Student: The target is the addiction module toxin RelE from Bacillota: MNRVDHQYFFDVDLPRIEGEFGDDMVFDEFLDCLDKAVHEIMKDPANEGASLTRPPLAPTYRKKKFHSMRRPPQGKKADMRLVYRCDIATNTLYVFGVGKRQPYKVDDIYEILNPRTPI

The starting nanobody is: QWQLVESGGGLVQAGGSLRLSCTASGFPSPPYYVGWYRQTAGNEREWVAFIIKDYWANYADSVKGRFTISRDNAKNTVYLQMNSLKPEDTAVYYCAAKGSVKGEFDHWGQGTPVTVSS

Structure prediction before any mutation:
């Protein structure tokens, strides 16, 4: 399956998340968890994740919830969101953005992604 | 102390391939973030590709589909596989490293020249 990443995924999202974690080992573990989330989508793109429900991201994009650590405390909710779409005709995964879910905060992932130019 | 050494440059015909290597030495740990740049005479350095860890790579539009960056942590070496080379790929190629995703590259190699003849 082909993968296309939004320019801001590398230029904006990863630098922001690195700064939010502040620790090289924590950020390193996050990258491994993110890679795993991407692979899970690529294995079953039709059924992984969930549709988004609010414009402008809906109906185009889906979300995948994942933990930023390999062994989260039992019962802890997933702190990260990967926002993406799949094009079945071209067999391509479009990675739109990634970030923390932080309701009511300006740096919540959906506040960041809502004005972002679509891919 | 800390050094990045490029190798693998040379003369190649258009349509050919080269693999550049960037070997790091003297670092307390392998550089996390490694990129390739290139420069022609009279111009600023142009970004070509980067890799974060073993997984996250990105490329300039001019090289997408033709160049592949990869890494062998056991050898502390980053590779740039260059396929379908064009005369406009002629440049001195530099590898660079930085300790974080933020900021500028703060360690540079001496460069390896690549010439693509038509």
């Amino acid at each position: 399956m082909n993968r296309v990443d939004h320019q801001y995924f590398f230029d904006v999202d990863l630098p922001r998340i690195e700064g939010e974690f502040g620790d090289d080992m924590v950020f390193d573990e996050f990258l491994d968890c993110l890679d795993k989330a991407v692979h899970e989508i690529m294995k079953d793109p039709a059924n992984e994740g969930a549709s988004l429900t609010r414009p402008p991201l809906a109906p185009t994009y889906r979300k995948k919830k994942f933990h930023s650590m390999r062994r989260p405390p039992q019962g802890k909710k997933a702190d990260m969101r990967l926002v993406y779409r799949c094009d079945i005709a071209t067999n391509t995964l479009y990675v739109f953005g990634v970030g923390k879910r932080q309701p009511y905060k300006v740096d919540d992932i959906y506040e960041i992604l809502n004005p972002r130019t679509p891919i | 102390q800390w050094q990045l050494v490029e190798s693998g440059g040379g003369l190649v015909q258009a349509g050919g391939s080269l693999r550049l290597s960037c070997t790091a030495s003297g670092f307390p740990s392998p550089p996390y973030y490694v990129g390739w740049y290139r420069q022609t005479a009279g111009n600023e350095r142009e970004w070509v590709a980067f890799i974060i860890k073993d997984y996250w790579a990105n490329y300039a539009d001019s090289v997408k589909g033709r160049f592949t960056i990869s890494r062998d942590n056991a050898k502390n070496t980053v590779y740039l596989q260059m396929n379908s080379l064009k005369p406009e790929d002629t440049a001195v190629y530099y590898c660079a490293a930085k300790g974080s995703v933020k900021g500028e590259f703060d360690h540079w190699g001496q460069g390896t020249p690549v010439t693509v003849s038509s």

How does it sit on the toxin?

Tutor: The structures and binding effects here are all predictions, and experiments might disagree. With each chain numbered sequentially, the binder's CDR2 lies across a largely helical surface. Its Phe50, Trp56 and Asn58 gather around target Phe10, while its Lys53 and Tyr55 reach an acidic stretch around target Asp32. Tyr32 in CDR1 meets target Phe27, and Val101 and Lys102 in CDR3 lie against target Pro15 and Glu18.

Student: Taking that as the template, what does Lys53Gly do? The lysine forms salt bridges with target Asp28 and Asp32 and leans on Leu31.

Tutor: It is predicted to weaken binding greatly, and no reliable pose emerges. Glycine offers neither charge nor side-chain packing, which probably explains the loss.

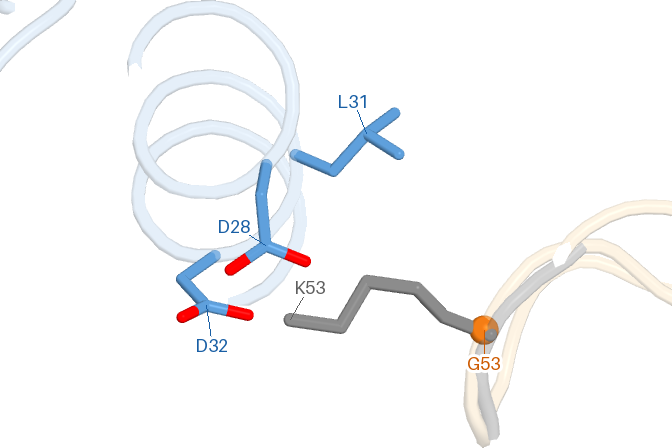
Lys53Gly laid onto the template's pose near target Asp28, Leu31 and Asp32, with the old side chain gray, the new residue orange and target residues blue. Dashes in these pictures mark polar contacts in a single prediction; a bond that most other predictions lack is treated as absent in the text.

Student: And Lys53Ala + Trp56Ile? The tryptophan rests against target Arg3, Phe9, Phe10 and Leu34.

Tutor: That design ranks far worse and cannot be placed with confidence. It removes both a positive charge and a broad aromatic surface, and either could matter.

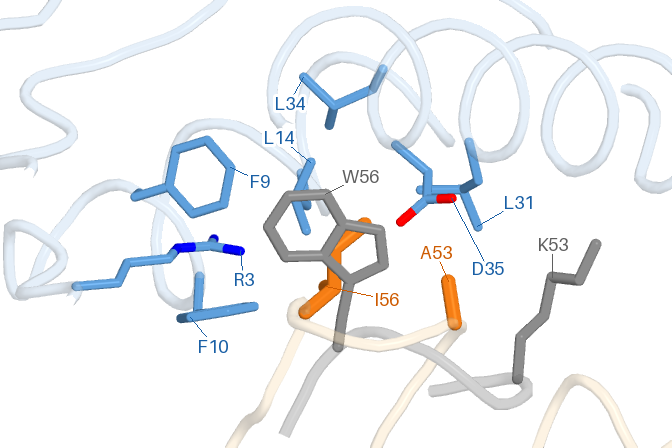
Lys53Ala + Trp56Ile with target Phe9, Phe10, Leu31 and Leu34.

Student: What about Lys53Ser + Val101Trp? The valine touches target Leu14, Pro15, Glu18 and Phe27.

Tutor: It is predicted to impair binding severely, leaving the pose uncertain. Tryptophan may be too bulky, but all three designs lacking Lys53 fare badly, suggesting that its salt bridges matter.

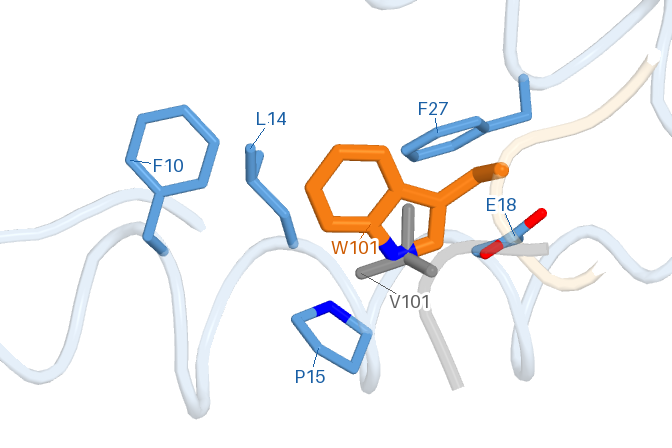
Val101Trp with target Leu14, Pro15, Glu18 and Phe27.

Student: Lys102 touches target Pro15 and has a backbone hydrogen bond to Glu18. How does Lys102Gln fare?

Tutor: It ranks about the same, so the template stays. Glutamine keeps both contacts and adds a hydrogen bond to the backbone of target Pro15. The charge here seems dispensable.

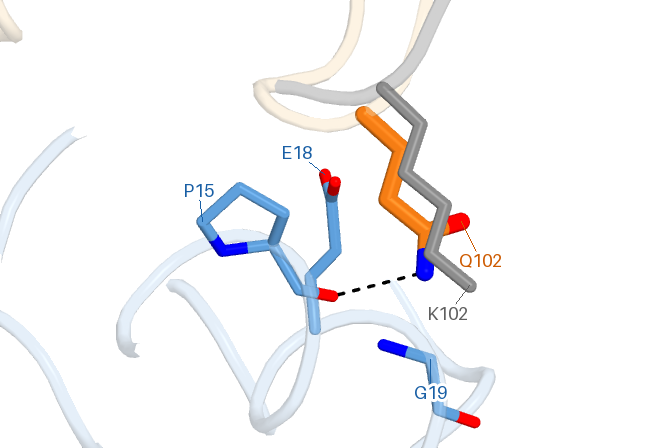
Lys102Gln with target Pro15, Glu18 and Gly19.

Student: And Ser100Ala, where the CDR3 serine only grazes target Glu18?

Tutor: It is predicted to improve binding and becomes the template. Alanine makes equally little contact, so the interface offers no clear explanation.

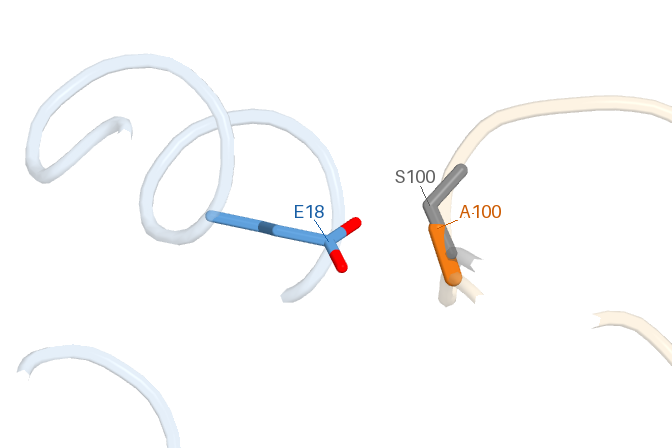
Ser100Ala beside target Glu18.

Student: What of Ala57Phe + Lys102Tyr? Ala57 in CDR2 skims target Arg3, Asp5 and Phe10, and Lys102 has its backbone bond to target Glu18.

Tutor: The pair ranks far worse, with no dependable pose. One or both new rings may be hard to accommodate.

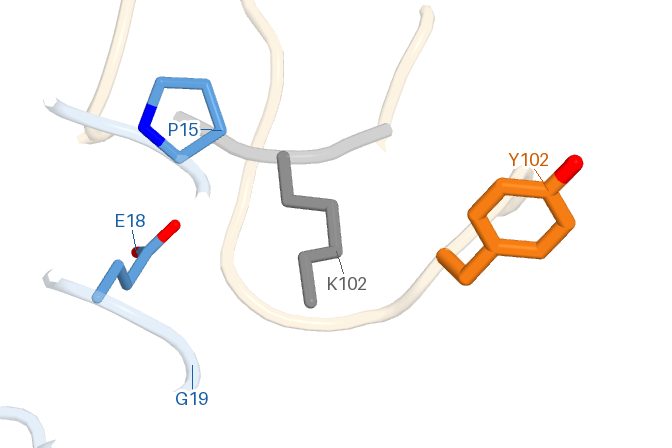
Lys102Tyr laid onto the template's pose near target Pro15, Glu18 and Gly19.

Student: And Tyr55His + Lys102Phe? Tyr55 hydrogen-bonds to target Asp32, rests on Asp35 and has a backbone bond to Arg3.

Tutor: This is predicted to weaken binding, and its placement is unclear. The shorter histidine might not reach target Asp32, though another ring at binder position 102 could also be responsible.

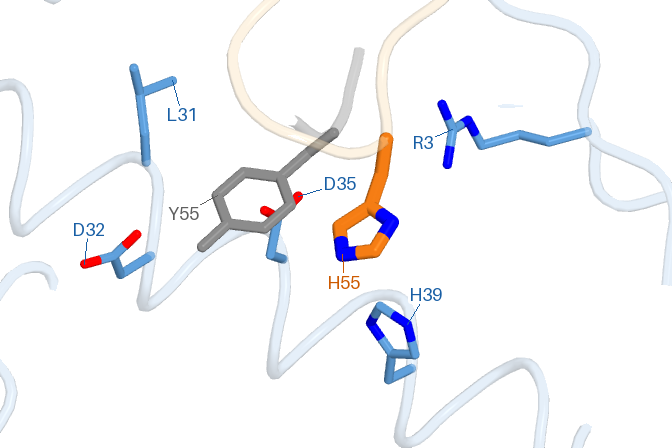
Tyr55His with target Arg3, Asp32 and Asp35.

Student: How about Tyr32Leu + Trp56Phe? Tyr32 touches target Phe27 and Asp28 and bonds to the Asp24 backbone. Trp56 contacts target Arg3, Phe9, Phe10, Leu34 and Val38.

Tutor: It is predicted to strengthen binding greatly and becomes the template. Leu32 keeps the packing without the hydrogen bond, and Phe56 trades target Val38 for Leu31 and Asp35. Binder Ile52 and Tyr55 also gain target Leu31, and binder Lys53 now packs against target Asp28, although the backbone bond to target Arg3 and Val101's contact with target Leu14 disappear. The smaller ring may seat CDR2 more snugly against the helix, but neither mutation can be credited alone.

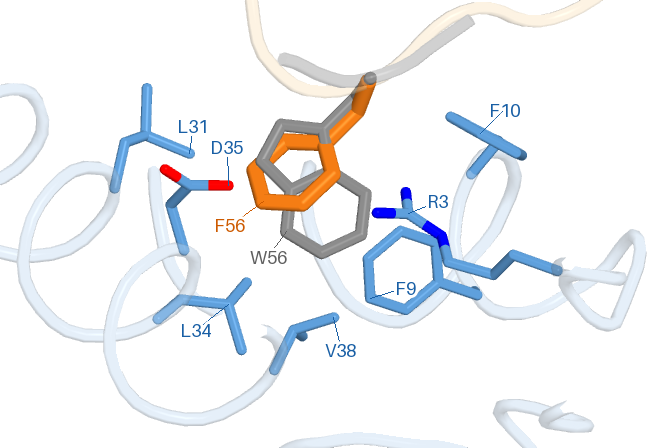
Trp56Phe with target Phe9, Phe10, Leu31, Leu34, Asp35 and Val38.

Student: What does Phe56Tyr + Val101Asn do? Phe56 occupies that largely hydrophobic patch, and Val101 now touches target Glu18 and Asp24.

Tutor: It ranks far worse. Tyr56 keeps most contacts and bonds to the backbone of target Asp35, but Asn101 finds no lasting partner and binder Ile52 loses target Phe10. Placing a hydroxyl among nonpolar groups may cost more than the bond repays.

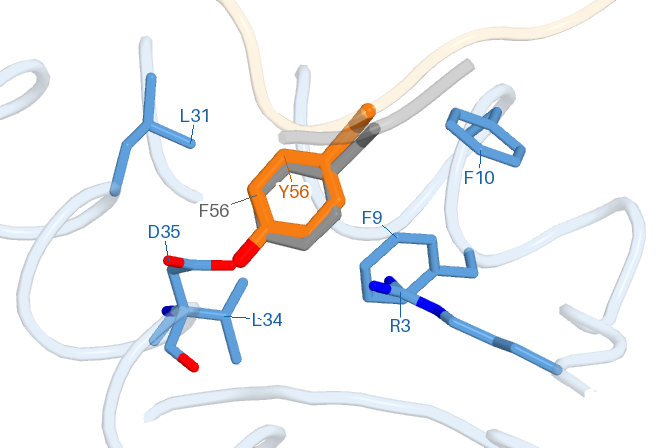
Phe56Tyr with target Phe9, Phe10, Leu34 and Asp35.

Student: And Tyr55His + Asn58Leu? Tyr55 lies along target Leu31, Asp32 and Asp35, and Asn58 touches target Phe10.

Tutor: It is predicted to impair binding heavily, with no trustworthy pose. Losing the tyrosine's bond to target Asp32 is again plausible, though the leucine may contribute.

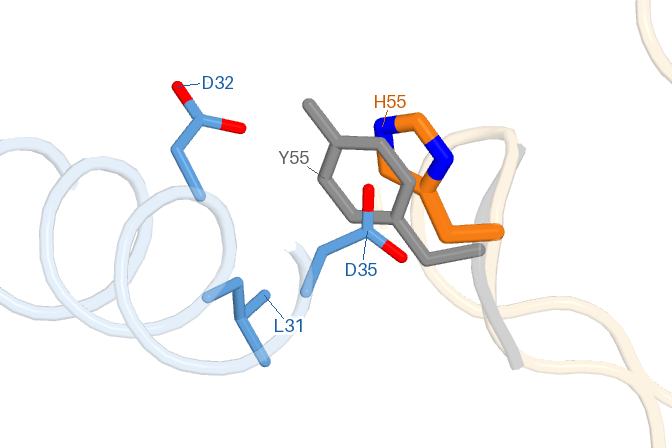
Tyr55His with target Leu31, Asp32 and Asp35.

Student: What about Ala100Ser + Val101Lys? Ala100 brushes target Glu18 and Asp24, while Val101 touches both and has a backbone bond to Asp24.

Tutor: That ranks better and is the new template. Ser100 only grazes target Asp24 and Lys101 holds no stable contact, so the contacts leave this gain unexplained.

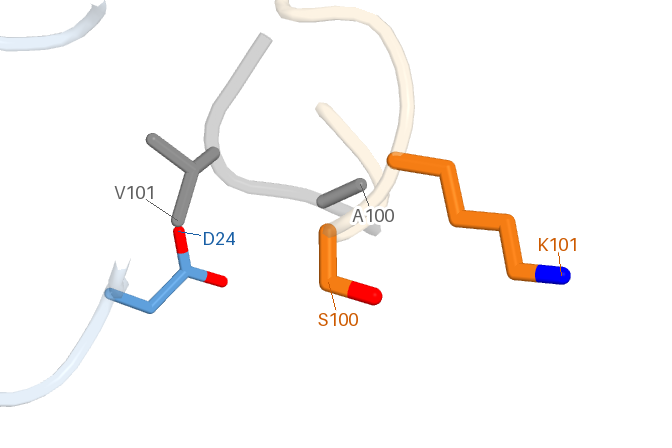
Ala100Ser + Val101Lys near target Asp24, with the old binder laid onto the new pose.

Student: And Ala57Arg + Asn58Tyr? Both old residues meet target Phe10, the alanine only faintly.

Tutor: It is predicted to weaken binding sharply. Arg57 has no steady partner, while Tyr58 touches target Phe10 and bonds to Asp5. Binder Tyr33 gains target Glu18 and Phe27, but Phe56 loses target Phe10 and Asp35. The new contacts seem to come at the expense of central packing.

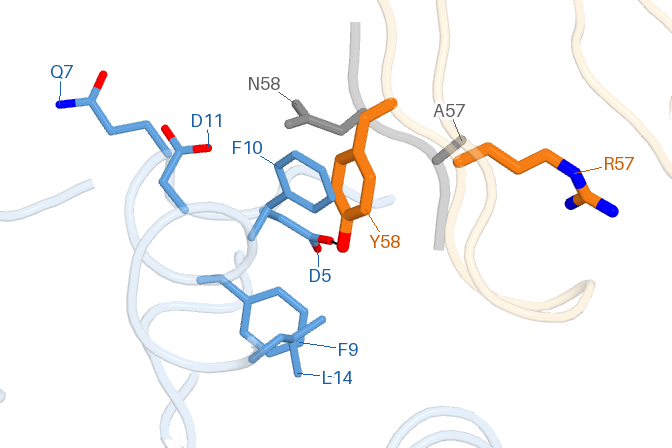
Ala57Arg + Asn58Tyr with target Asp5, Phe9 and Phe10.

Student: How does Tyr33Ile + Tyr55Phe fare? Tyr33 in CDR1 skims target Leu14, Glu18 and Phe27, and Tyr55 still bonds to target Asp32.

Tutor: It ranks far worse, and the pose is unresolved. Phenylalanine lacks the hydroxyl for that bond, a likely cause, though it is not isolated here.

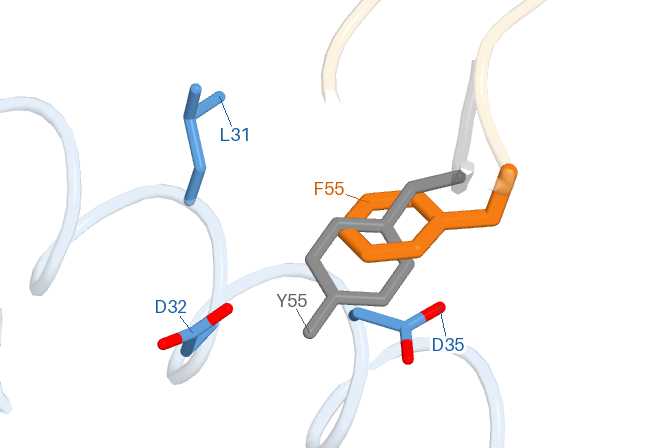
Tyr55Phe with target Leu31, Asp32 and Asp35.

Student: And Tyr55Phe + Phe56Trp, changing the neighboring rings that share target Leu31 and Asp35?

Tutor: This is predicted to impair binding greatly. Phe55 contacts target Arg3, Asp35 and Val38 but leaves Asp32. Trp56 bonds to target Asp35, and binder Tyr33 again gains target Glu18 and Phe27. Neither new ring touches target Leu31, suggesting that CDR2 sits less favorably.

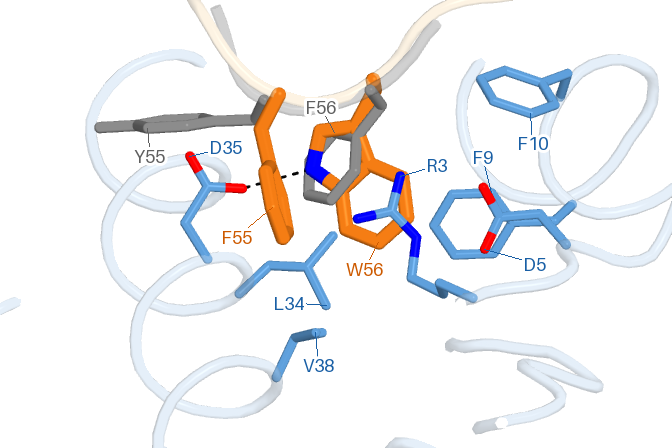
Tyr55Phe + Phe56Trp with target Arg3, Phe10, Asp35 and Val38.

Student: What of Tyr33His alone, given the tyrosine's faint contact with target Leu14, Glu18 and Phe27?

Tutor: It ranks worse. His33 hydrogen-bonds to target Glu18, but binder Ile52 loses target Phe10. A polar bond competes with water and may not make up for lost packing.

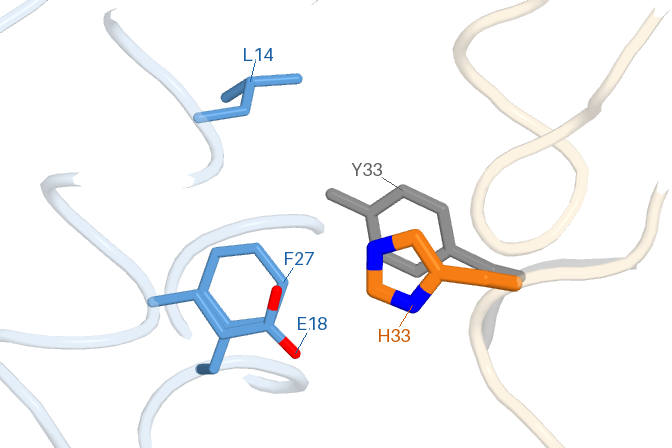
Tyr33His with target Leu14, Glu18 and Phe27.

Student: And Tyr55Phe + Phe56Pro, where the old residues hold target Asp32 and the patch around Phe10?

Tutor: It is predicted to weaken binding severely, with no convincing pose. Besides the missing hydroxyl, proline removes an aromatic ring and may distort the loop.

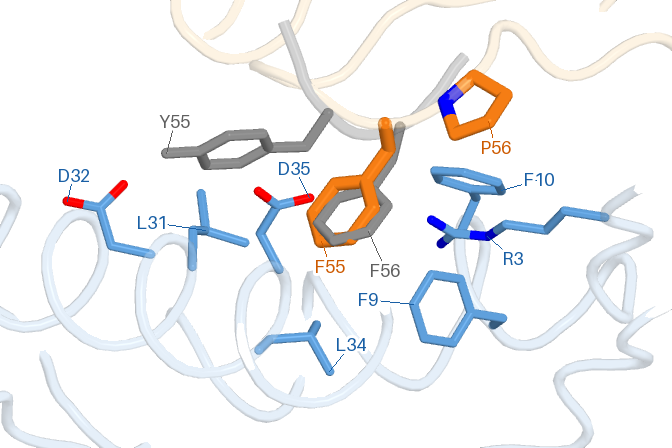
Tyr55Phe + Phe56Pro with target Phe9, Phe10, Leu31 and Asp32.

Student: What about Tyr33Val + Lys101Val? Tyr33 hardly meets the target, and Lys101 has no regular partner.

Tutor: It is predicted to improve binding and becomes the template. Val33 makes no lasting contact, but Val101 nestles against target Leu14, Pro15, Glu18 and Phe27. Binder Lys102 regains target Pro15, and both CDR3 residues form backbone bonds to target Glu18. Leu32 loses target Asp28 and Ile52 loses target Leu31. Since an earlier design improves while giving up Val101, its value probably depends on context, perhaps on room left by the smaller Val33.

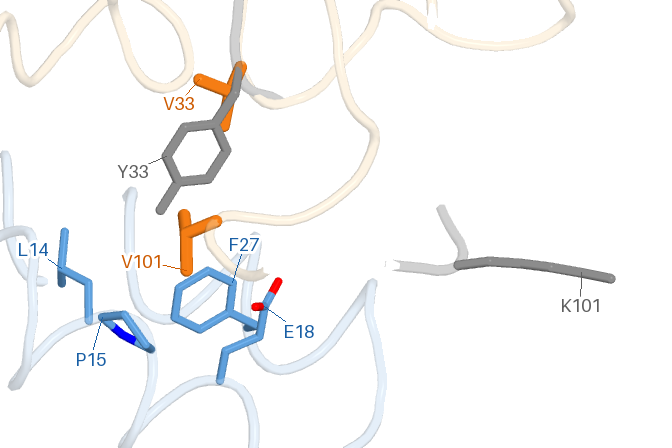
Tyr33Val + Lys101Val near target Leu14, Pro15, Glu18 and Phe27, with the old binder laid onto the new pose.

Student: Which design ranks best overall?

Tutor: That one, which ranks far better than the start and has a confidently predicted interface. Its net change is Tyr32Leu + Tyr33Val + Trp56Phe: QWQLVESGGGLVQAGGSLRLSCTASGFPSPPLVVGWYRQTAGNEREWVAFIIKDYFANYADSVKGRFTISRDNAKNTVYLQMNSLKPEDTAVYYCAAKGSVKGEFDHWGQGTPVTVSS

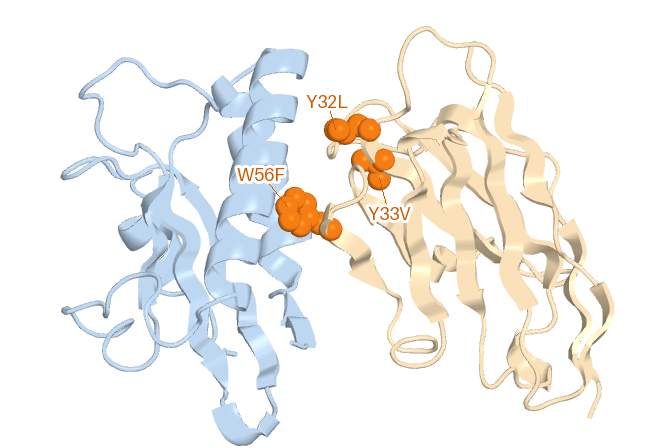
The final complex, with the target pale blue, the binder pale orange and side chains that differ from the start as orange spheres.

Student: So what does this target want from a binder?

Tutor: The predictions favor a CDR2 that matches both its acidic and its hydrophobic surface. That means a positive Lys53 for target Asp28 and Asp32, a hydroxyl-bearing Tyr55 for target Asp32, and a nonpolar ring, Phe56, among target Phe9, Phe10, Leu31 and Leu34. Binder Phe50, Ile52 and Asn58 complete the packing around target Phe10. The best design also has aliphatic residues at binder positions 32 and 33, with Val101 against target Leu14 and Phe27.

The predictions disfavor replacing Lys53 or Tyr55, enlarging binder positions 57 and 58, or putting a ring at 102, although most of that evidence comes from paired mutations. They also suggest avoiding extra hydrogen bonds that come at the cost of packing on target Phe10 or Leu31.